The surface that the binder covers is formed by two helical stretches of the target and the loops beside them, and it mixes nonpolar side chains with charged ones and exposed backbone. The target is a helix-turn-helix transcriptional regulator from Bifidobacterium, possibly a single domain of it, and the binder is a nanobody. All structures and binding outcomes described here come from computation rather than measurement.

Target sequence: MTGRLLTPDEAAGMLGITPKTLANKRSTGGGPKYIKLGPPPADGHRDNRPVRYTPQALADWMESMGRTRPLWRE

Starting nanobody sequence: QLQLVESGGGLVQAGGSLRLSCTASGSIGNMGWFRQGPGKEREFVASILWSDGITYYADSVKGRFTISRDNAKNTLYLQMNSLKSEDTAVYYCAAIGRYGGGLLSFHWGKGTRVTVSS

This is the structural model for those sequences.
């Protein structure tokens, strides 16, 4: 099961964007769905929980964005 | 089904070279290599984008490993030079693609073992 989750660096590499760009999408929305591990932080404190992505979340995001044109041809 | 089959793993002395291959059975887009060493978490190694062939590498392999693909053979390669003991791992091919006109999905290969002896 843990072998099925991707770190932000892994996700960014497969998507062809920088980890910084991927992080910006987490903040602004519009990126792949992500998971934060562990309990939420106390009010007003930084959220330092590790971020993970499922592999299918990456594929779903690429499908929805319309970047599928450069990724396909049978 | 989109299937990924790796080959080329084996036993090699430190400082040596190996070339891994991964052949896909369907429509492939972005592809990459991951690895999992003994007692370690899986990590990203390298990727190559379908659209323009831009490559990405983990810092630990930059300058030593080269990813490439042959679109005519539907095959991904990883040339591994200057191998070190920490490169010992099962190497997995991965791809985002589709088979038979379906939606995009993420696919993993079964892995090929690389052992680097000192």
């Amino acid at each position: 099961m843990t072998g099925r989750l991707l770190t932000p660096d892994e996700a960014a590499g497969m998507l062809g964007i920088t980890p910084k760009t991927l992080a910006n999408k987490r903040s602004t929305g519009g990126g792949p769905k992500y998971i934060k591990l562990g309990p939420p932080p106390a009010d007003g404190h930084r959220d330092n929980r590790p971020v993970r992505y499922t592999p299918q979340a990456l594929a779903d995001w690429m499908e929805s964005m319309g970047r599928t044109r450069p990724l396909w041809r049978e | 089904q989109l299937q990924l089959v790796e080959s080329g793993g084996g036993l090699v002395q430190a400082g040596g070279s190996l070339r891994l291959s991964c052949t896909a059975s369907g429509s492939i887009g972005n592809m990459g290599w991951f690895r999992q060493g003994p007692g370690k978490e899986r990590e990203f190694v390298a990727s190559i984008l379908w659209s323009d062939g831009i490559t990405y590498y983990a810092d630990s392999v930059k300058g030593r490993f080269t990813i490439s693909r042959d679109n005519a053979k539907n095959t991904l390669y990883l040339q591994m030079n200057s191998l070190k003991s920490e490169d010992t791992a099962v190497y997995y091919c991965a791809a985002i693609g589709r088979y038979g006109g379906g939606l995009l999905s993420f696919h993993w290969g079964k892995g090929t073992r690389v052992t680097v002896s000192s």

Residues are numbered sequentially along each chain, without an antibody numbering scheme. Each candidate carries one substitution and is compared with the parent, the best design up to that point, which is replaced only when a candidate is favored over it.

The first candidate, I96F, enlarges a side chain at the base of the binder's third complementarity-determining region (CDR3), where Ile96 rests against target Met14, Ala59 and Met62. The substitution is predicted to impair binding severely. No reliable bound arrangement emerges for the variant. Because isoleucine fits between residues from both helical stretches, the likely explanation is that a rigid aromatic ring needs more room than the site offers.

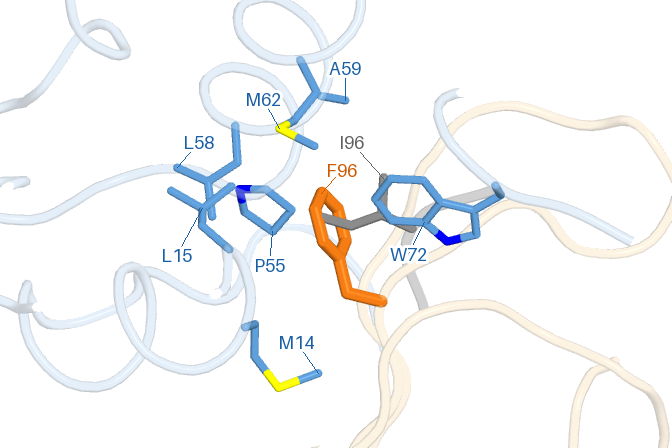
The I96F site, with the old side chain in gray, the new one in orange and target residues, including Met14, Ala59 and Met62, in blue. These views use one predicted model apiece and draw its polar contacts as dashes; the text counts only contacts that most of the models share.

Near the other end of CDR3, F106H replaces a phenylalanine that lies against target Leu6, Met14 and Pro55. The calculation strongly disfavors this candidate and cannot place it on the target with confidence. Histidine keeps a flat ring but is smaller and more polar, and its nitrogens are probably costly to bury among nonpolar side chains.

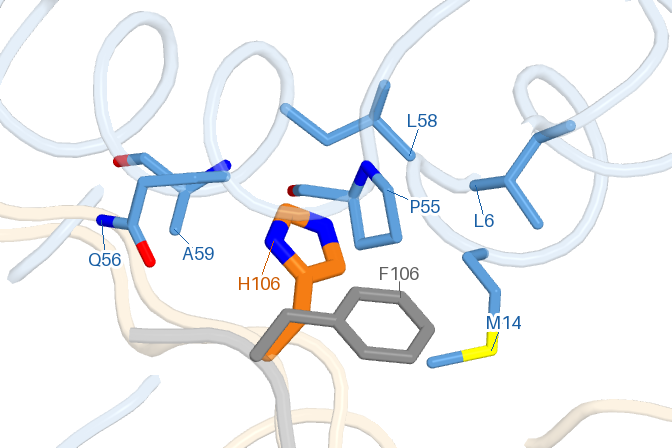
F106H laid onto the parent's pose, with target residues including Leu6, Met14 and Pro55.

Y99S removes an aromatic ring from CDR3 at a position that has no lasting contact with the target. Predicted affinity increases, and Ser99 is carried forward in the new parent. The serine makes no lasting contact either, so the interface contacts do not explain the gain.

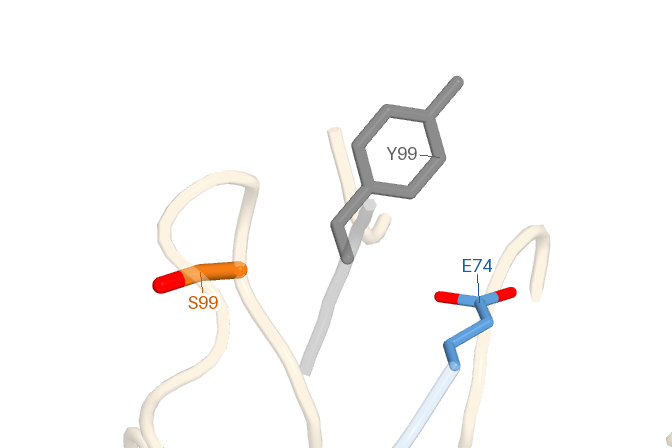
The Y99S substitution, shown with target Glu74.

R98Y alters the neighboring binder residue. Arg98 forms a salt bridge with target Glu63 in the starting design, although it has no persistent partner in the model of the current parent. Predicted affinity decreases sharply. The tyrosine only grazes target Glu63 and Trp72, and binder Leu104 loses its contact with target Ala59, while binder Trp108 gains one with target Met1. Removing a positive charge near Glu63 may unsettle the way CDR3 sits on the helix.

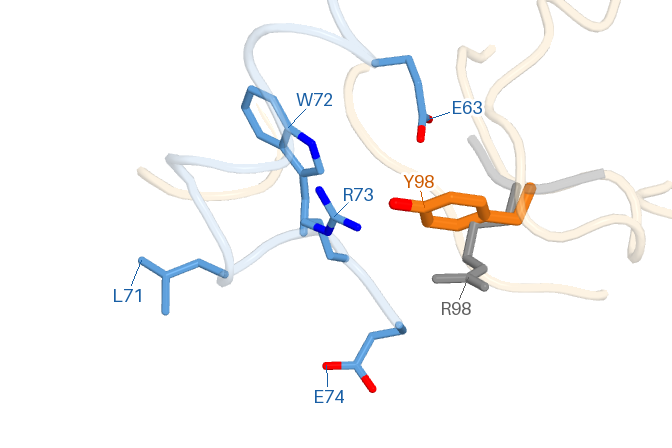
R98Y with target Glu63 and the stretch from Leu71 to Glu74.

In L103P, a CDR3 leucine that leans on target Glu63 becomes proline. This candidate is favored by the calculation and becomes the parent, now Y99S+L103P. Pro103 makes only marginal contact with Glu63, while binder Trp108 picks up target Met1. Proline could restrain the loop after its run of three glycines, or the benefit could lie simply in removing a large nonpolar group from beside a carboxylate.

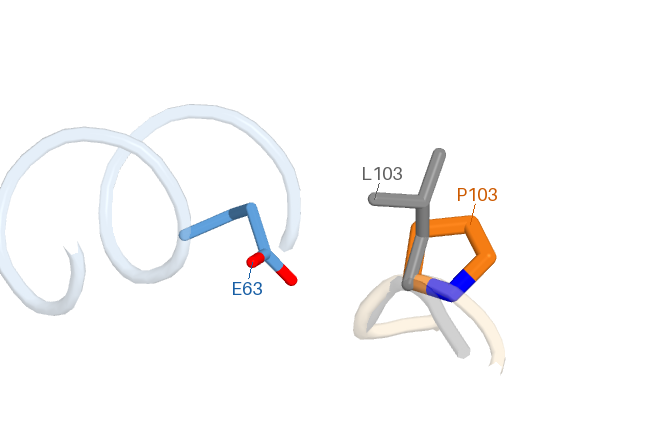
The L103P substitution beside target Glu63.

L104T shortens the next CDR3 side chain. Leu104 lies across target Ala59, Met62 and Glu63, and its backbone forms hydrogen bonds with target Gln56 and Glu63. A large loss of affinity is predicted, and the variant has no dependable docking geometry. Threonine is polar and branches close to the backbone, so it probably cannot reproduce the nonpolar cover that leucine gives the helix.

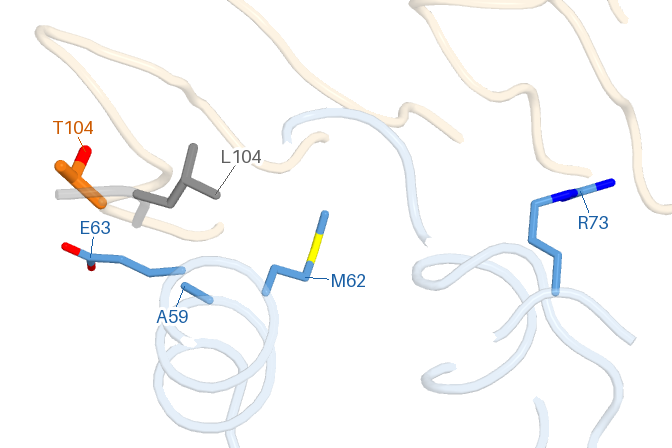
L104T among target Ala59, Met62, Glu63 and Arg73.

I28F places a larger residue in CDR1, where Ile28 does not consistently touch the target. It is predicted to impair binding. Phe28 finds no steady partner either, but binder Arg42, Tyr92 and Trp108 all lose contact with target Met1, and Arg42 gains a hydrogen bond to the backbone of target Gly3. These distant changes suggest an indirect effect on how the nanobody is seated.

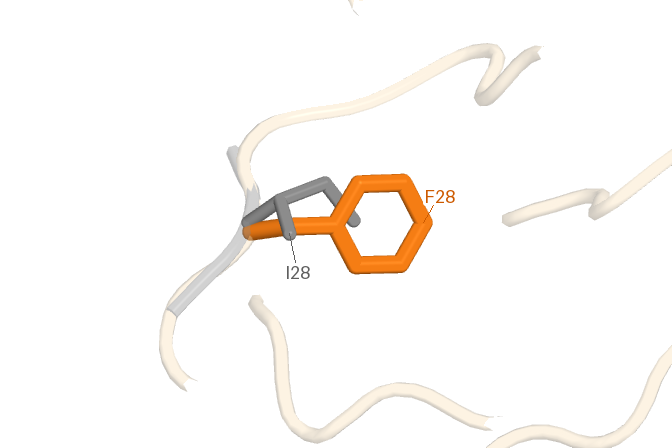
The I28F site, with no target residue near enough to be drawn.

In CDR2, W50F reduces the size of an aromatic side chain that rests on target Trp72 in the parent. The candidate is disfavored by the calculation. Phe50 still meets Trp72, which now also touches binder Leu104. Keeping a contact need not preserve its quality, and the smaller ring probably offers less surface than the indole of tryptophan.

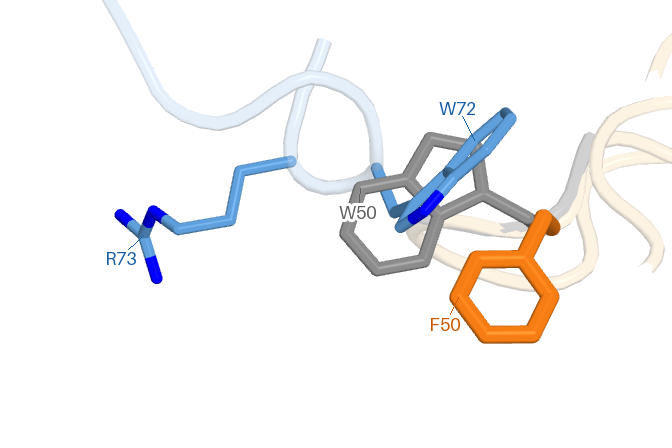
W50F next to target Trp72 and Arg73.

R98N puts a short, neutral amide in place of binder Arg98, which in this parent forms the salt bridge with target Glu63. Predicted affinity decreases. Asn98 merely brushes target Arg69, and although binder Arg42 gains a hydrogen bond to the backbone of target Gly3, binder Leu104 again parts from target Ala59. Both replacements of Arg98 share that loss, which suggests that its length and charge help to hold CDR3 against the helix.

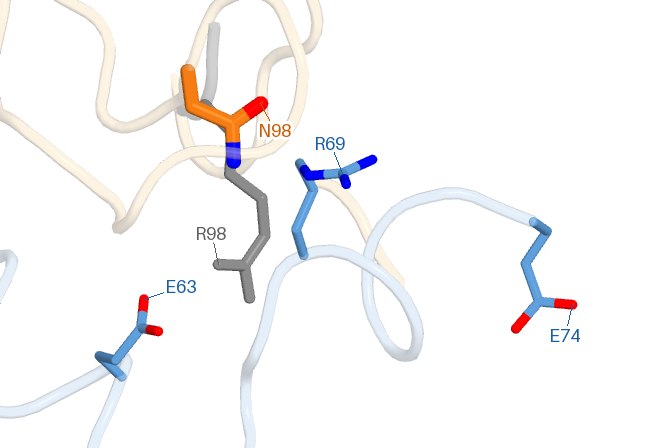
R98N with target Glu63, Arg69 and Glu74.

P103S exchanges the CDR3 proline, which only skims target Glu63, for a small and more flexible residue. Predicted affinity is essentially unchanged, and the parent keeps proline. Ser103 touches Glu63 just as lightly. Since serine does about as well, the earlier gain at this position more likely reflects the removal of leucine than the rigidity of proline.

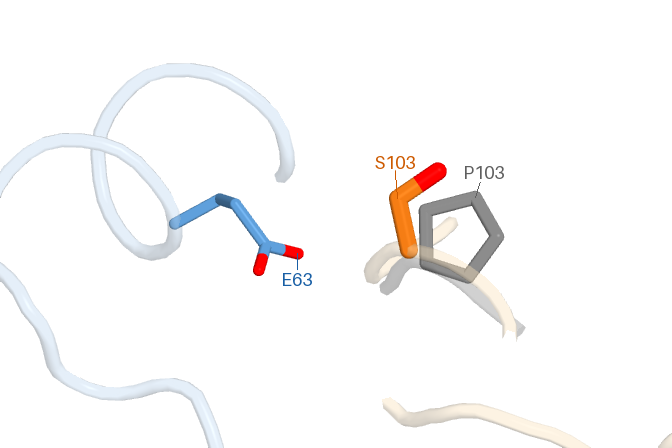
The P103S substitution beside target Glu63.

S105K introduces a long, positively charged side chain at a CDR3 serine in glancing contact with target Gln56 and Ala59. The calculation shows no clear preference, so Ser105 stays. Lysine makes the same faint contacts and no salt bridge. It probably extends toward solvent, even though the binder residues on either side lie against the target.

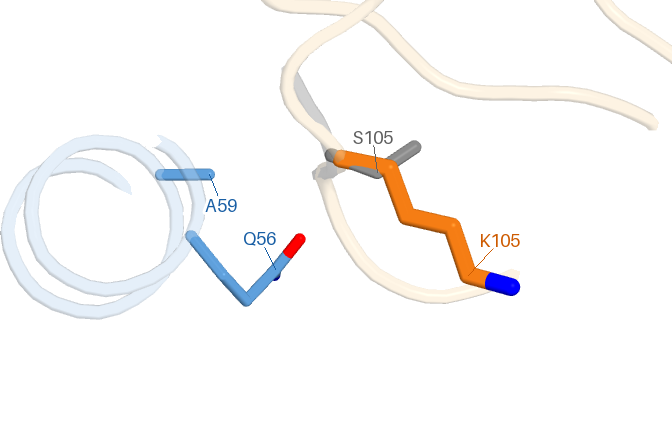
S105K with target Gln56 and Ala59.

W50I replaces the CDR2 tryptophan that contacts target Trp72 with a branched aliphatic residue. The substitution is predicted to impair binding. As with phenylalanine, the contact with Trp72 survives and binder Leu104 also reaches that residue. Two smaller hydrophobic side chains thus fall short, which points to the breadth of the indole as the useful property.

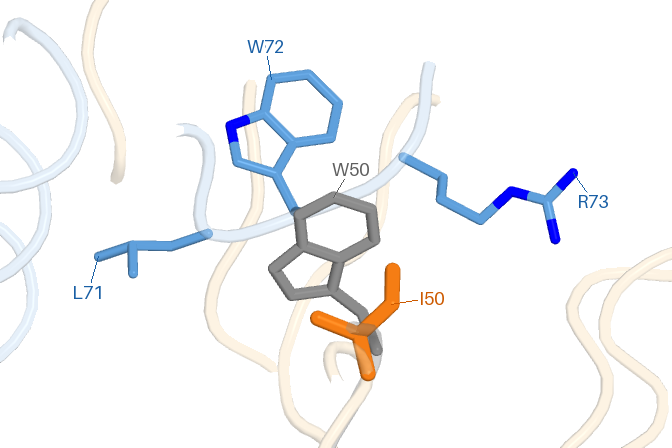
W50I near target Leu71, Trp72 and Arg73.

At the edge of CDR2, S47L changes a serine that donates a hydrogen bond to the backbone of target Gly13. This candidate is heavily disfavored by the calculation, and its position on the target is left uncertain. Glycine has no side chain and lets the binder approach closely. Leucine cannot supply the hydroxyl's hydrogen bond and is probably too bulky for so narrow a gap.

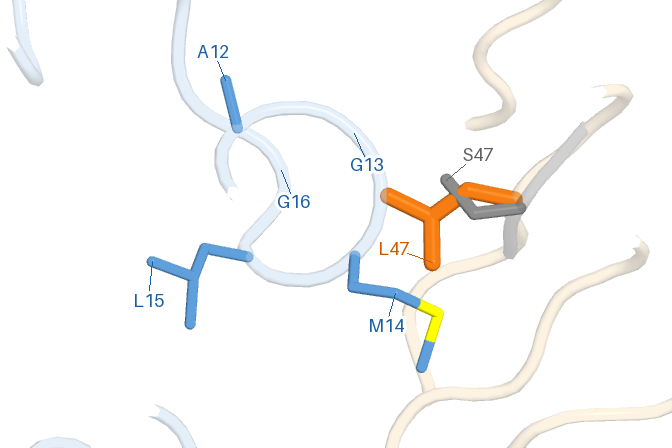
S47L laid onto the parent's pose, with target residues Ala12 to Gly16.

L104K brings a positive charge to the CDR3 position where leucine covers target Ala59, Met62 and Glu63 and bonds through its backbone to Gln56 and Glu63. Predicted affinity decreases steeply. Lys104 retains the contact with Met62 and the backbone bond to Glu63, but loses the others and forms no salt bridge. Taken with L104T, this suggests that the site needs a nonpolar side chain of leucine's shape, despite the acidic residue nearby.

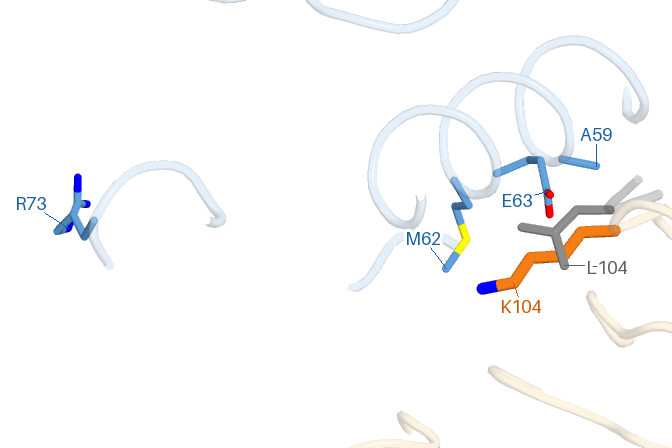
L104K among target Ala59, Met62, Glu63 and Arg73.

F106I trades the CDR3 ring lying on target Leu6, Met14 and Pro55 for an aliphatic side chain. It is predicted to impair binding greatly. Ile106 keeps Met14 and Pro55 and reaches target Leu58, but gives up Leu6. Elsewhere, binder Ile96 loses target Ala59, binder Leu104 loses its backbone bond to target Gln56, and binder Arg42 shifts from target Met1 to Arg4. Since neither histidine nor isoleucine serves, the position appears to need both a broad ring and nonpolar character.

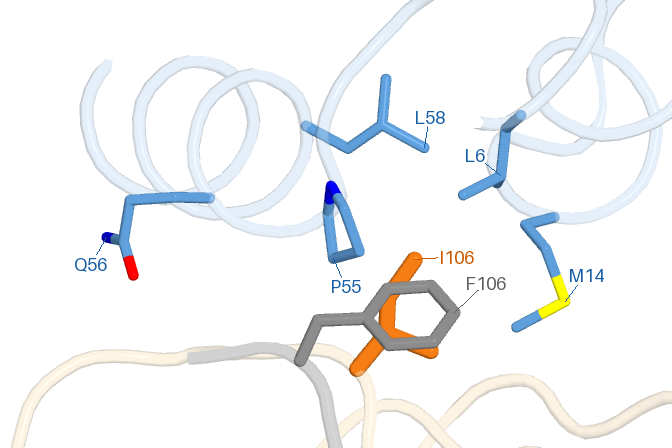
F106I with target Leu6, Met14, Pro55, Gln56 and Leu58.

In CDR1, N30I replaces an asparagine that is hydrogen bonded to the backbone of target Met14. The substitution is predicted to improve binding, and the parent becomes N30I+Y99S+L103P. Ile30 nestles against target Met14, Leu15 and Met62. Binder Phe44 and Ser47 also gain contact with Met14 and binder Ile96 with target Leu58, while binder Leu49 leaves target Gly16. Fuller burial of this hydrophobic patch seems to outweigh the lost hydrogen bond.

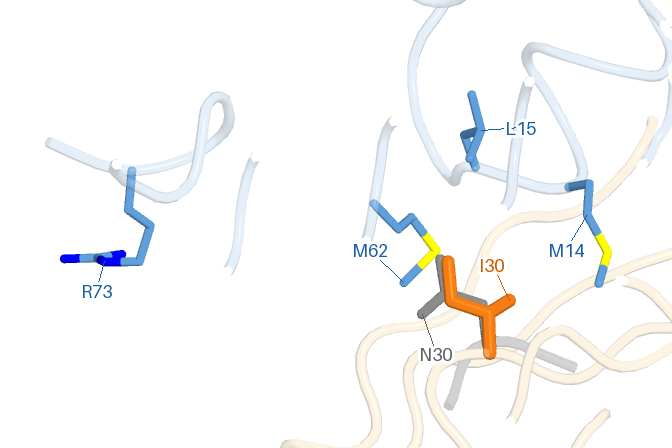
N30I with target Met14, Leu15, Met62 and Arg73.

F106I is next made in the parent containing Ile30, where binder Phe106 touches target Met14 and Pro55 but no longer Leu6. The calculation strongly disfavors it here too, this time without yielding a trustworthy complex. The added packing from CDR1 apparently cannot stand in for the ring.

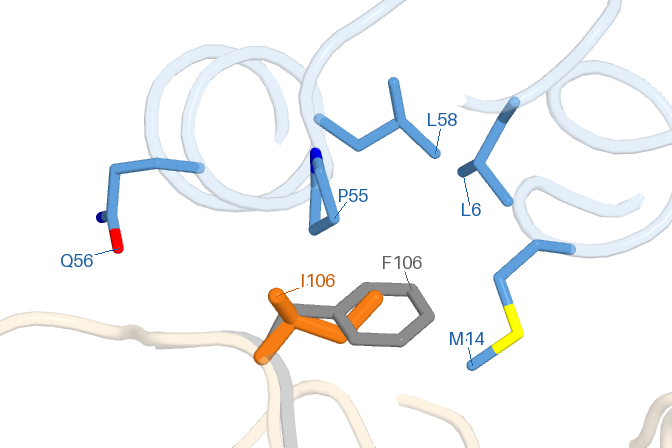
F106I in the Ile30 background, with target residues including Leu6, Met14 and Pro55.

I54S makes a CDR2 residue small and polar at a position with no regular target contact. Predicted affinity stays about level, and Ile54 is retained. The serine likewise has no regular partner, and although binder Ile96 loses its contact with target Met14, position 54 seems to contribute little to the interface.

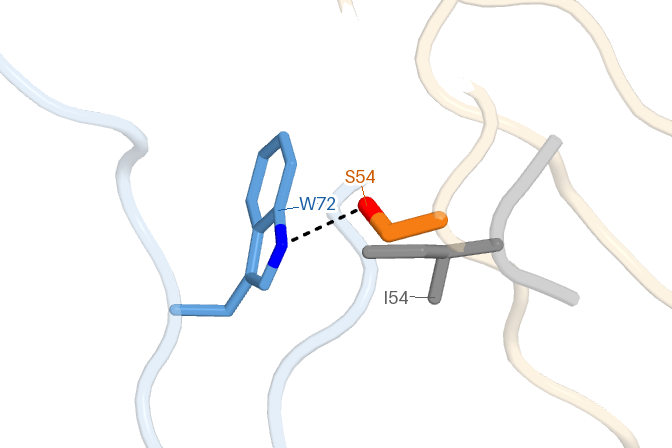
The I54S substitution, shown with target Trp72.

L49R places a charged side chain in CDR2, where Leu49 has no sustained contact with the target in this parent. The predicted effect on binding is neutral, so the leucine remains. Arg49 lies against target Trp72, an arrangement that can be favorable for a cation and an aromatic ring. Any benefit may be offset by the cost of ordering and partly desolvating the arginine.

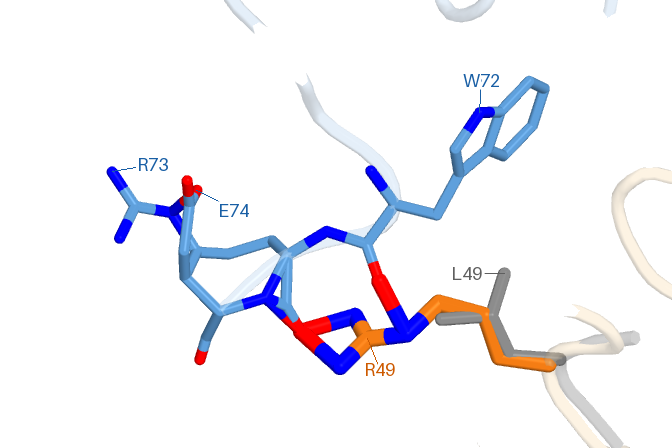
L49R near target Trp72, Arg73 and Glu74.

The best design of the series is N30I+Y99S+L103P. The calculation favors it by a wide margin over the starting nanobody and models its interface with confidence.

Final nanobody sequence: QLQLVESGGGLVQAGGSLRLSCTASGSIGIMGWFRQGPGKEREFVASILWSDGITYYADSVKGRFTISRDNAKNTLYLQMNSLKSEDTAVYYCAAIGRSGGGPLSFHWGKGTRVTVSS

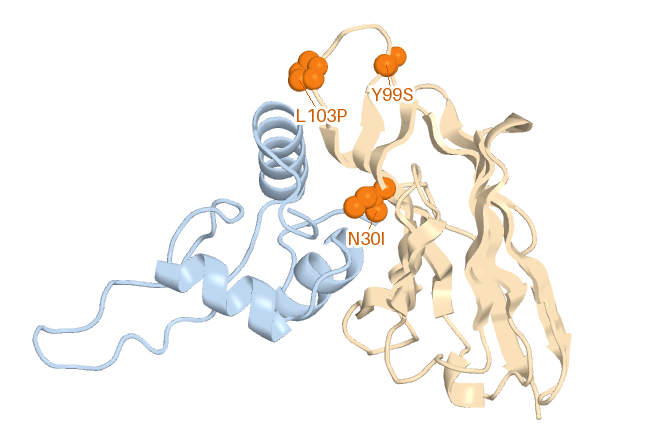
The whole final complex, with the target in pale blue, the binder in pale orange and the side chains that differ from the start as orange spheres.

The predictions favor a binder that encloses target Met14 and the adjoining nonpolar surface of Leu15, Pro55, Leu58, Ala59 and Met62 with closely fitted hydrophobic side chains. On the nanobody, this means isoleucine at positions 30 and 96, leucine at 104 and phenylalanine at 106, supported by the framework aromatics Phe34 and Phe44. Polar interactions border this core. The small binder Ser47 bonds to the backbone of target Gly13, the backbone of binder Leu104 bonds to target Gln56 and Glu63, and binder Arg42 and Arg98 pair with target Glu10 and Glu63, respectively. Tryptophan is preferred at binder position 50, although its contact with target Trp72 is not a steady feature of the final model.

At the binder's periphery, the calculation prefers serine to tyrosine at 99, a compact residue to leucine at 103 and isoleucine to phenylalanine at 28, and it is indifferent to the substitutions tried at 49, 54 and 105. The changes it argues against are added bulk at 47 or 96, polarity or charge at 104, a polar ring or an aliphatic side chain at 106, a smaller residue at 50, and the loss of arginine at 98.